# Side-chain replacements in a minibinder against a MerR family regulator

The starting design is a 63-residue minibinder that lays two helices and a loop against a MerR family DNA-binding transcriptional regulator from Pseudomonadota.

Target sequence: MAPTYNISDLAKEFDLTTRAMRFYEDMGLLQPERTGPGGRSRVYSGRDRTRLKLTLRAKRLGFSLGEAKEIIDMYDSPRDTGAQLQKFLLVLAAHQKQLEAQMTDLQANLDELKEHQREARALLAGSKKTSSRNKPSIQLNGDKK

Starting design: SVEEYIEAAREWLERARRQGASREELRSQKLFLFFGFSDDLSPEEKRRLRALMERAFEEVVRQ

Predicted complex (target, then binder):
Amino acid sequence: MAPTYNISDLAKEFDLTTRAMRFYEDMGLLQPERTGPGGRSRVYSGRDRTRLKLTLRAKRLGFSLGEAKEIIDMYDSPRDTGAQLQKFLLVLAAHQKQLEAQMTDLQANLDELKEHQREARALLAGSKKTSSRNKPSIQLNGDKK
Amino acid sequence: SVEEYIEAAREWLERARRQGASREELRSQKLFLFFGFSDDLSPEEKRRLRALMERAFEEVVRQ
Repeated sequence: MAPTYNISDLAKEFDLTTRAMRFYEDMGLLQPERTGPGGRSRVYSGRDRTRLKLTLRAKRLGFSLGEAKEIIDMYDSPRDTGAQLQKFLLVLAAHQKQLEAQMTDLQANLDELKEHQREARALLAGSKKTSSRNKPSIQLNGDKK
Repeated sequence: SVEEYIEAAREWLERARRQGASREELRSQKLFLFFGFSDDLSPEEKRRLRALMERAFEEVVRQ
């Protein structure tokens, strides 16, 4: 049995409003089946759920909805594998750029942590020397190396 | 979850195969789906999903 979803549950899963879900349908990103009186009930397929997840992934990488739709539609139908892989390389390049920015931020945080460690160790060393000799000695010459 | 992602991936690959996707296209789709699904997975979950998707790919190609 293929899974199906209603608009409320699917929107909640992805932290979206039902208005956003309807907008995605209007753009052709999602194609729910209409059921019930007057076609008022929307039934989303497992494929719709997959398309939504892939679309939101592309948005987090900085692609527009139109760009995301183009990429996902290219993969959703049998087509030229070369064209599909070229689009995928664009997606991977966007991800690489985000990872490189995260690395830069993480390195800055690590440097700050190491600075705090150096300060704490200096205070601790000074505390031990004063308890043994009543002569504080904070070594400044360690930075000459 | 990994279980939900492998179900979705298999459904996608099977549909593509019915529509005439070649082995090469199915492999490209496997890579794309893995990247799209693995964003919120731990390294251990990624390894498990990768193995499951490789098996699903081989099974679909044989159809």

On binder helix 1, W12 rests against the target's T50, R51, L54 and D76, and R15 pairs with that same aspartate. Helix 2 sets F32 and F35 on a largely hydrophobic surface around target F88, while E25 and Q29 meet the target's Y75 and the loop beyond it. The binder's D39 and D40 face basic target side chains.

All structures and binding outcomes here are computed predictions, not measurements. Each design is compared with the working design, the best one so far.

## Q29N

Binder Q29 lies against target Y75 and hydrogen-bonds to its backbone. The predicted binding call for Q29N is a large loss. The variant cannot be placed on the target with confidence. In this setting, the shorter amide may struggle to reach Y75.

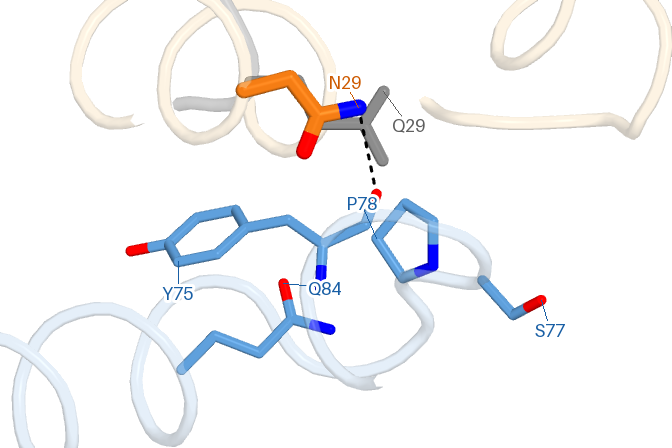
Q29N near target Y75, S77, P78 and Q84, with the old side chain gray, the new one orange and target residues blue. Here and below, any dashes link polar atoms that lie close in one sampled model; the text counts only contacts that most of the models share.

## A16L

A16, on binder helix 1, only grazes target P78. The computed verdict on A16L is a much improved binder, and it becomes the working design. Leucine sits against P78, probably filling space that alanine leaves open. The gain comes despite a few lost contacts, including that of binder W12 with target L54.

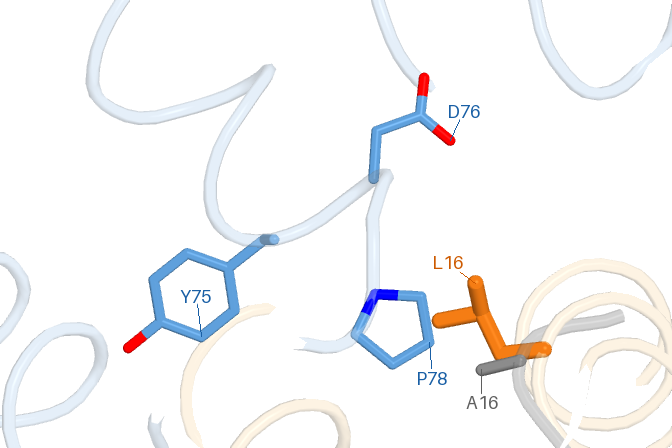
A16L beside target Y75, D76 and P78.

## W12F

Binder W12 now touches target R47, T50, R51 and D76. As modelled, W12F is a large loss for binding. No reliable pose emerges, which suggests that the smaller ring cannot span this patch as the indole does.

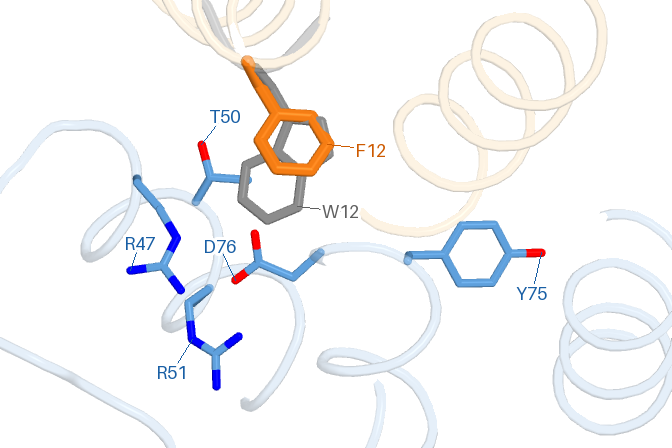
W12F laid onto the earlier design's pose, with target R47, T50, R51 and D76.

## G36E

G36, on binder helix 2, has only marginal contact with target K53, L54 and R57. The G36E variant's affinity is estimated to be far lower than the working design's. Its placement is uncertain. Despite the positive charges nearby, there may be no room for glutamate.

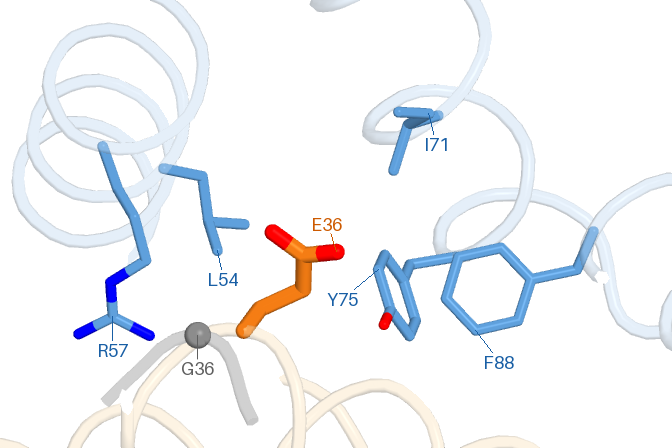
G36E among target L54, R57, I71, Y75 and F88.

## F35D

Binder F35 nestles among target R57, L61, F88, V91, L92 and H95. The predicted call for F35D is a heavy loss. The complex has no dependable model. Aspartate likely gives up the ring's broad packing and brings a charge into mostly nonpolar surroundings.

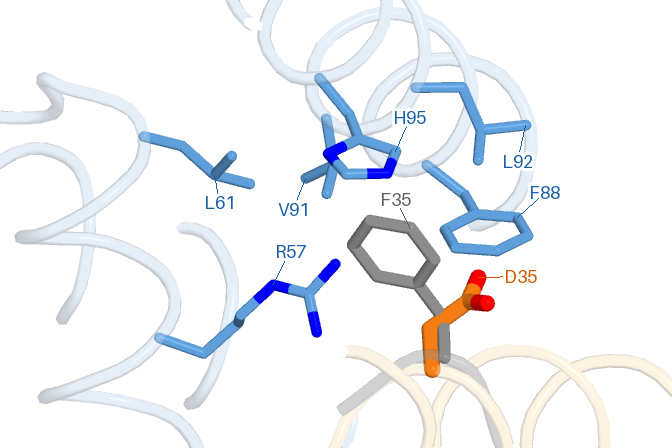
F35D laid onto the earlier design's pose, with target R57, L61, F88, V91, L92 and H95.

## R15K

Binder R15 forms a salt bridge with target D76 and lies along target R47 despite their like charges. For R15K, the computed verdict is a severely impaired binder. No trustworthy pose results. Lysine keeps the charge, so arginine's flat guanidinium, able to stack and to donate several hydrogen bonds, is probably what matters.

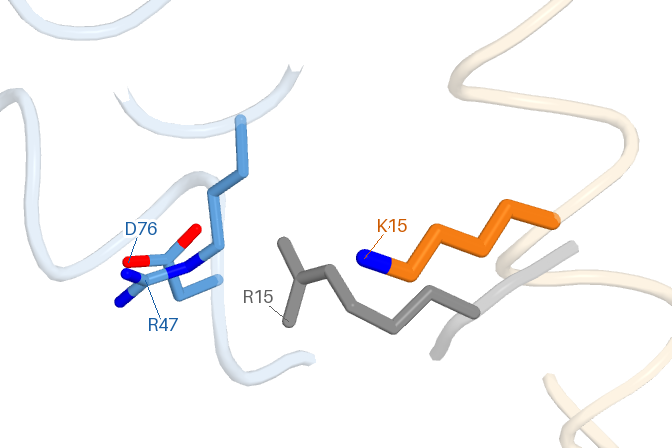
R15K with target R47 and D76.

## F32I

Binder F32 contacts target L54, I71, Y75 and F88. By prediction, F32I is a major loss for binding. Isoleucine keeps the two aromatic partners but loses L54 and I71, apparently because it is too short to fill the site.

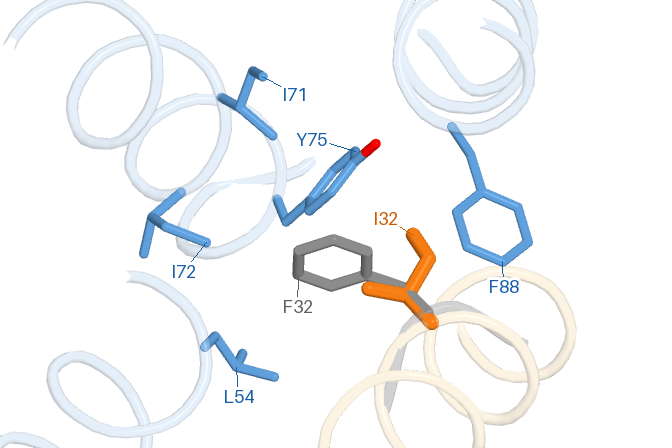
F32I among target L54, I71, I72, Y75 and F88.

## D39N

D39, in the binder's loop, makes salt bridges with target R57 and R60. The D39N variant's affinity is estimated to be lower than the working design's. Asparagine still lies against R57 and hydrogen-bonds to it, but both salt bridges go. The missing charge is the likely cost, and new contacts elsewhere do not repay it.

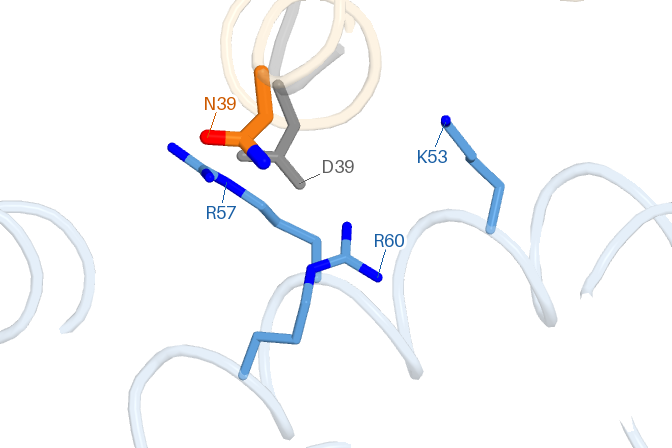
D39N with target K53, R57 and R60.

## L16V

Binder L16 rests on target P78. The modelled binding call for L16V is essentially no change, and leucine stays. Valine only brushes target Y75, D76 and P78, while binder E25 and S28 gain hydrogen bonds to target Q84 and Y75, respectively. These may offset the looser packing.

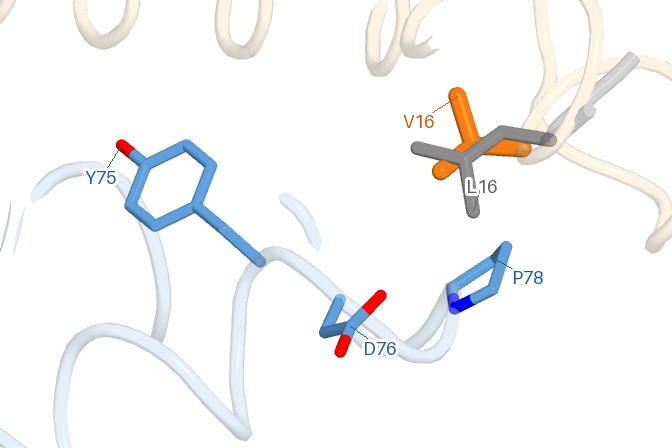
L16V beside target Y75, D76 and P78.

## L16A+Q29D+L31Y

Binder L16, Q29 and L31 contact target P78, Y75 and F88, respectively. The computed verdict on L16A+Q29D+L31Y is a badly impaired binder. Y31 still meets F88, but A16 and D29 hardly reach the target. Undoing A16L plausibly contributes, though the three effects cannot be separated.

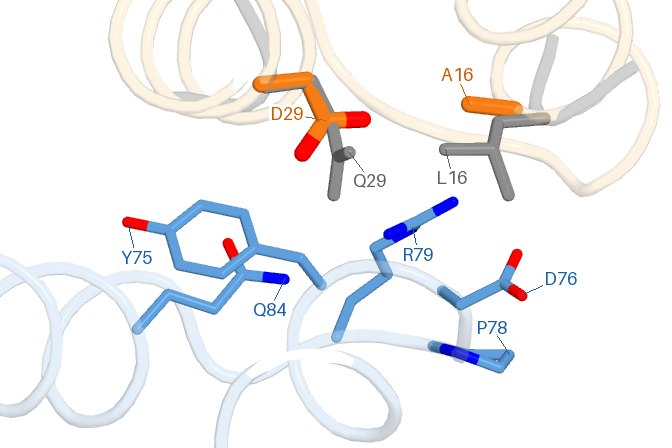
Q29D and L16A with target Y75, D76, P78, R79 and Q84.

## R15K+L16I+E25F

Binder R15 pairs with target D76, while L16 and E25 both touch target P78. As modelled, R15K+L16I+E25F is a large loss for binding. The binder finds no convincing position. R15K is damaging alone and could suffice, so this says little about the other two replacements.

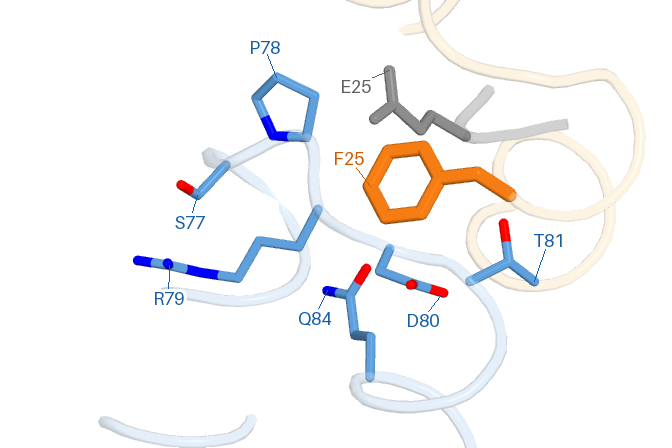
E25F near target S77, P78, R79, T81 and Q84.

## L16Y

Binder L16 has target P78 as its packing partner. The L16Y variant's affinity is estimated to fall below the working design's. Tyrosine hydrogen-bonds to target Q84 and the backbone of Y75 and S77, and leans on D76 and R79. These added contacts do not explain the loss, though leaving P78 and burying a bulky polar ring might.

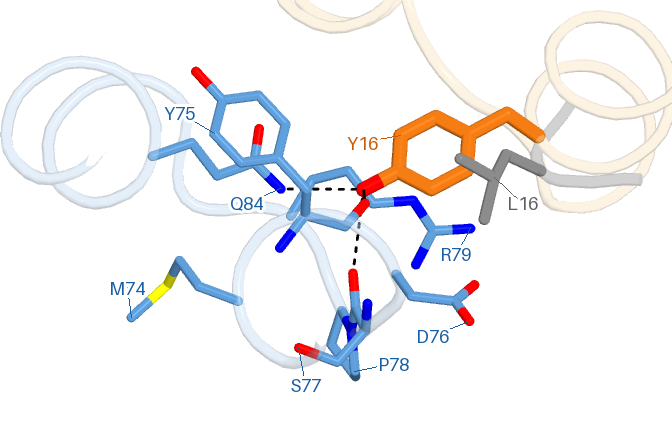
L16Y among target Y75, D76, S77, P78, R79 and Q84.

## R15E

Binder R15 sits by two oppositely charged target residues, R47 and D76. The predicted call for R15E is a large loss. Glutamate holds no lasting contact with the target. It forfeits the salt bridge, forms none with R47 and may be repelled by D76.

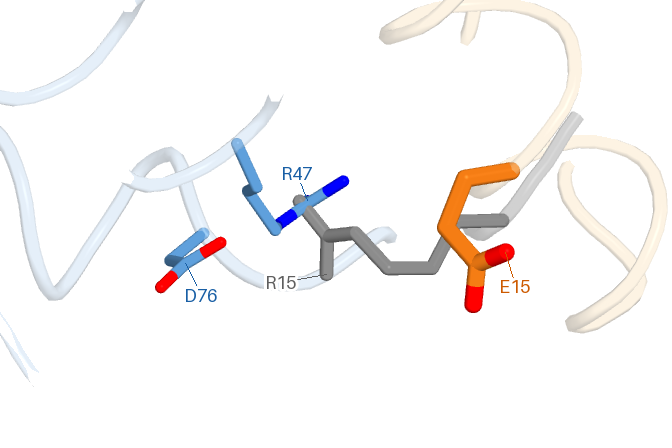
R15E with target R47 and D76.

## L16N+Q29V+D39Y

Binder L16 touches target P78, Q29 bonds to the backbone of target Y75, and D39 pairs with target R57 and R60. For L16N+Q29V+D39Y, the computed verdict is a greatly impaired binder. All three new residues find target surface: N16 on P78, V29 on Y75 and P78, and Y39 on R57 and H95. However, the backbone bond and both salt bridges disappear, as does the bridge from binder D40 to target K53. Those polar losses may be the cause, but no single replacement can be blamed.

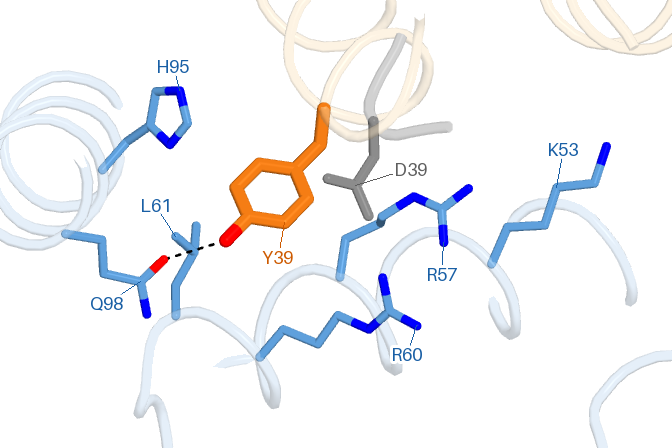
D39Y near target K53, R57, R60 and H95.

## E25Q

E25, on binder helix 2, lies against target P78. By prediction, E25Q is a gain for binding, and it joins A16L in the working design. Glutamine hydrogen-bonds to the backbone of target R79. Binder L16 shifts to target S77, and binder Q19 picks up P78. An amide can donate hydrogen bonds where a carboxylate cannot, which may suit this loop.

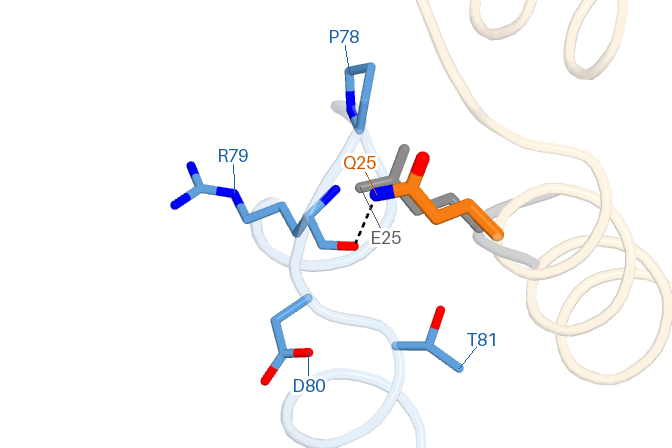
E25Q beside target P78, R79, D80 and T81.

## W12S

Binder W12 covers target R47, T50, R51 and D76. The W12S variant's affinity is estimated to be far below the working design's. Serine makes no persistent contact, and binder Q29 loses its bond to the backbone of target Y75. As with W12F, the patch seems to need a larger side chain.

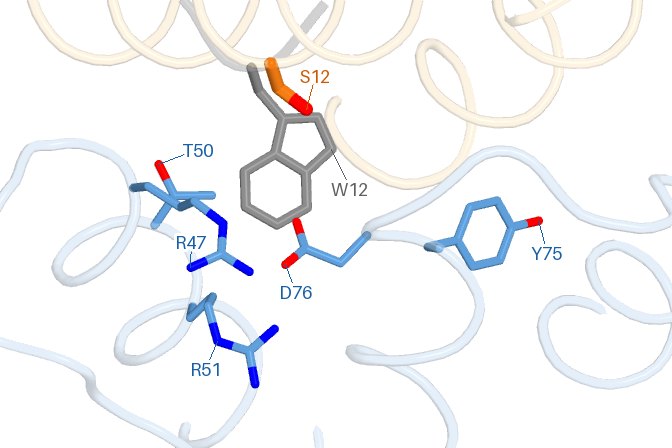
W12S with target R47, T50, R51, Y75 and D76.

## I6A+Q25N+Q29N

Binder I6 has no stable contact with the target, while Q25 and Q29 bond to the target backbone at R79 and Y75. The predicted call for I6A+Q25N+Q29N is a gain, and all three are carried forward. N25 rests on target P78 and hydrogen-bonds to T81, Q84 and the backbone of S77 and P78. N29 keeps the Y75 contacts, and binder S28 gains contacts with target Y75 and L85.

Q29N alone is a large predicted loss in the starting design, so its effect appears to depend on the surrounding sequence. The network around N25 may help seat the shorter side chain, but no design isolates that contribution or the role of I6A.

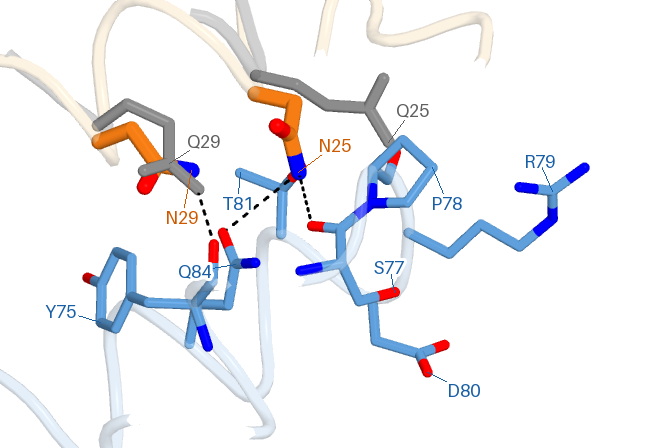
Q25N and Q29N with target Y75, S77, P78, R79, T81 and Q84.

## The resulting design

The best design overall carries I6A+A16L+E25N+Q29N relative to the start. It is predicted to bind far better, and its interface is modelled with confidence.

Final sequence: SVEEYAEAAREWLERLRRQGASRENLRSNKLFLFFGFSDDLSPEEKRRLRALMERAFEEVVRQ

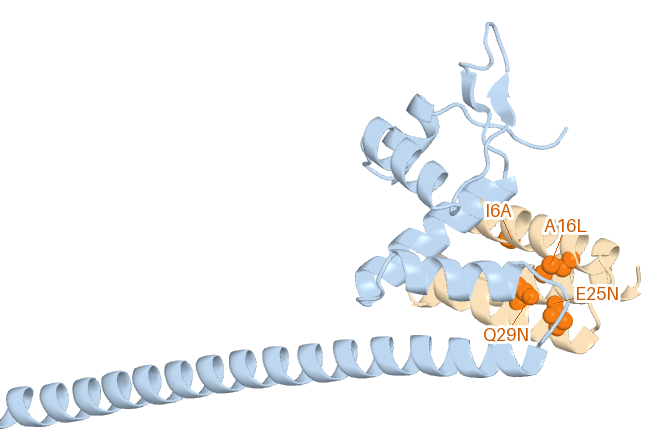
The whole final complex, with the target pale blue, the binder pale orange and side chains that differ from the start as orange spheres.

## What this target wants from a binder

The predictions favor large aromatic side chains at three binder positions: W12 against target R47, T50 and R51, F32 reaching target L54 and I71, and F35 in the patch around target L61, F88 and L92. They also favor arginine at 15, facing target D76, and a negative charge at 39, facing target R57 and R60.

Near the target's P78 loop, they prefer a medium aliphatic residue at 16, leucine or valine, and a neutral amide at 25. An amide at 29 bonds to the backbone of target Y75, though asparagine there is supported only alongside A6, L16 and N25.

The predictions argue against shrinking the three aromatics, putting lysine or glutamate at 15, using alanine or tyrosine at 16, neutralizing 39, or placing an acid at 35 or 36.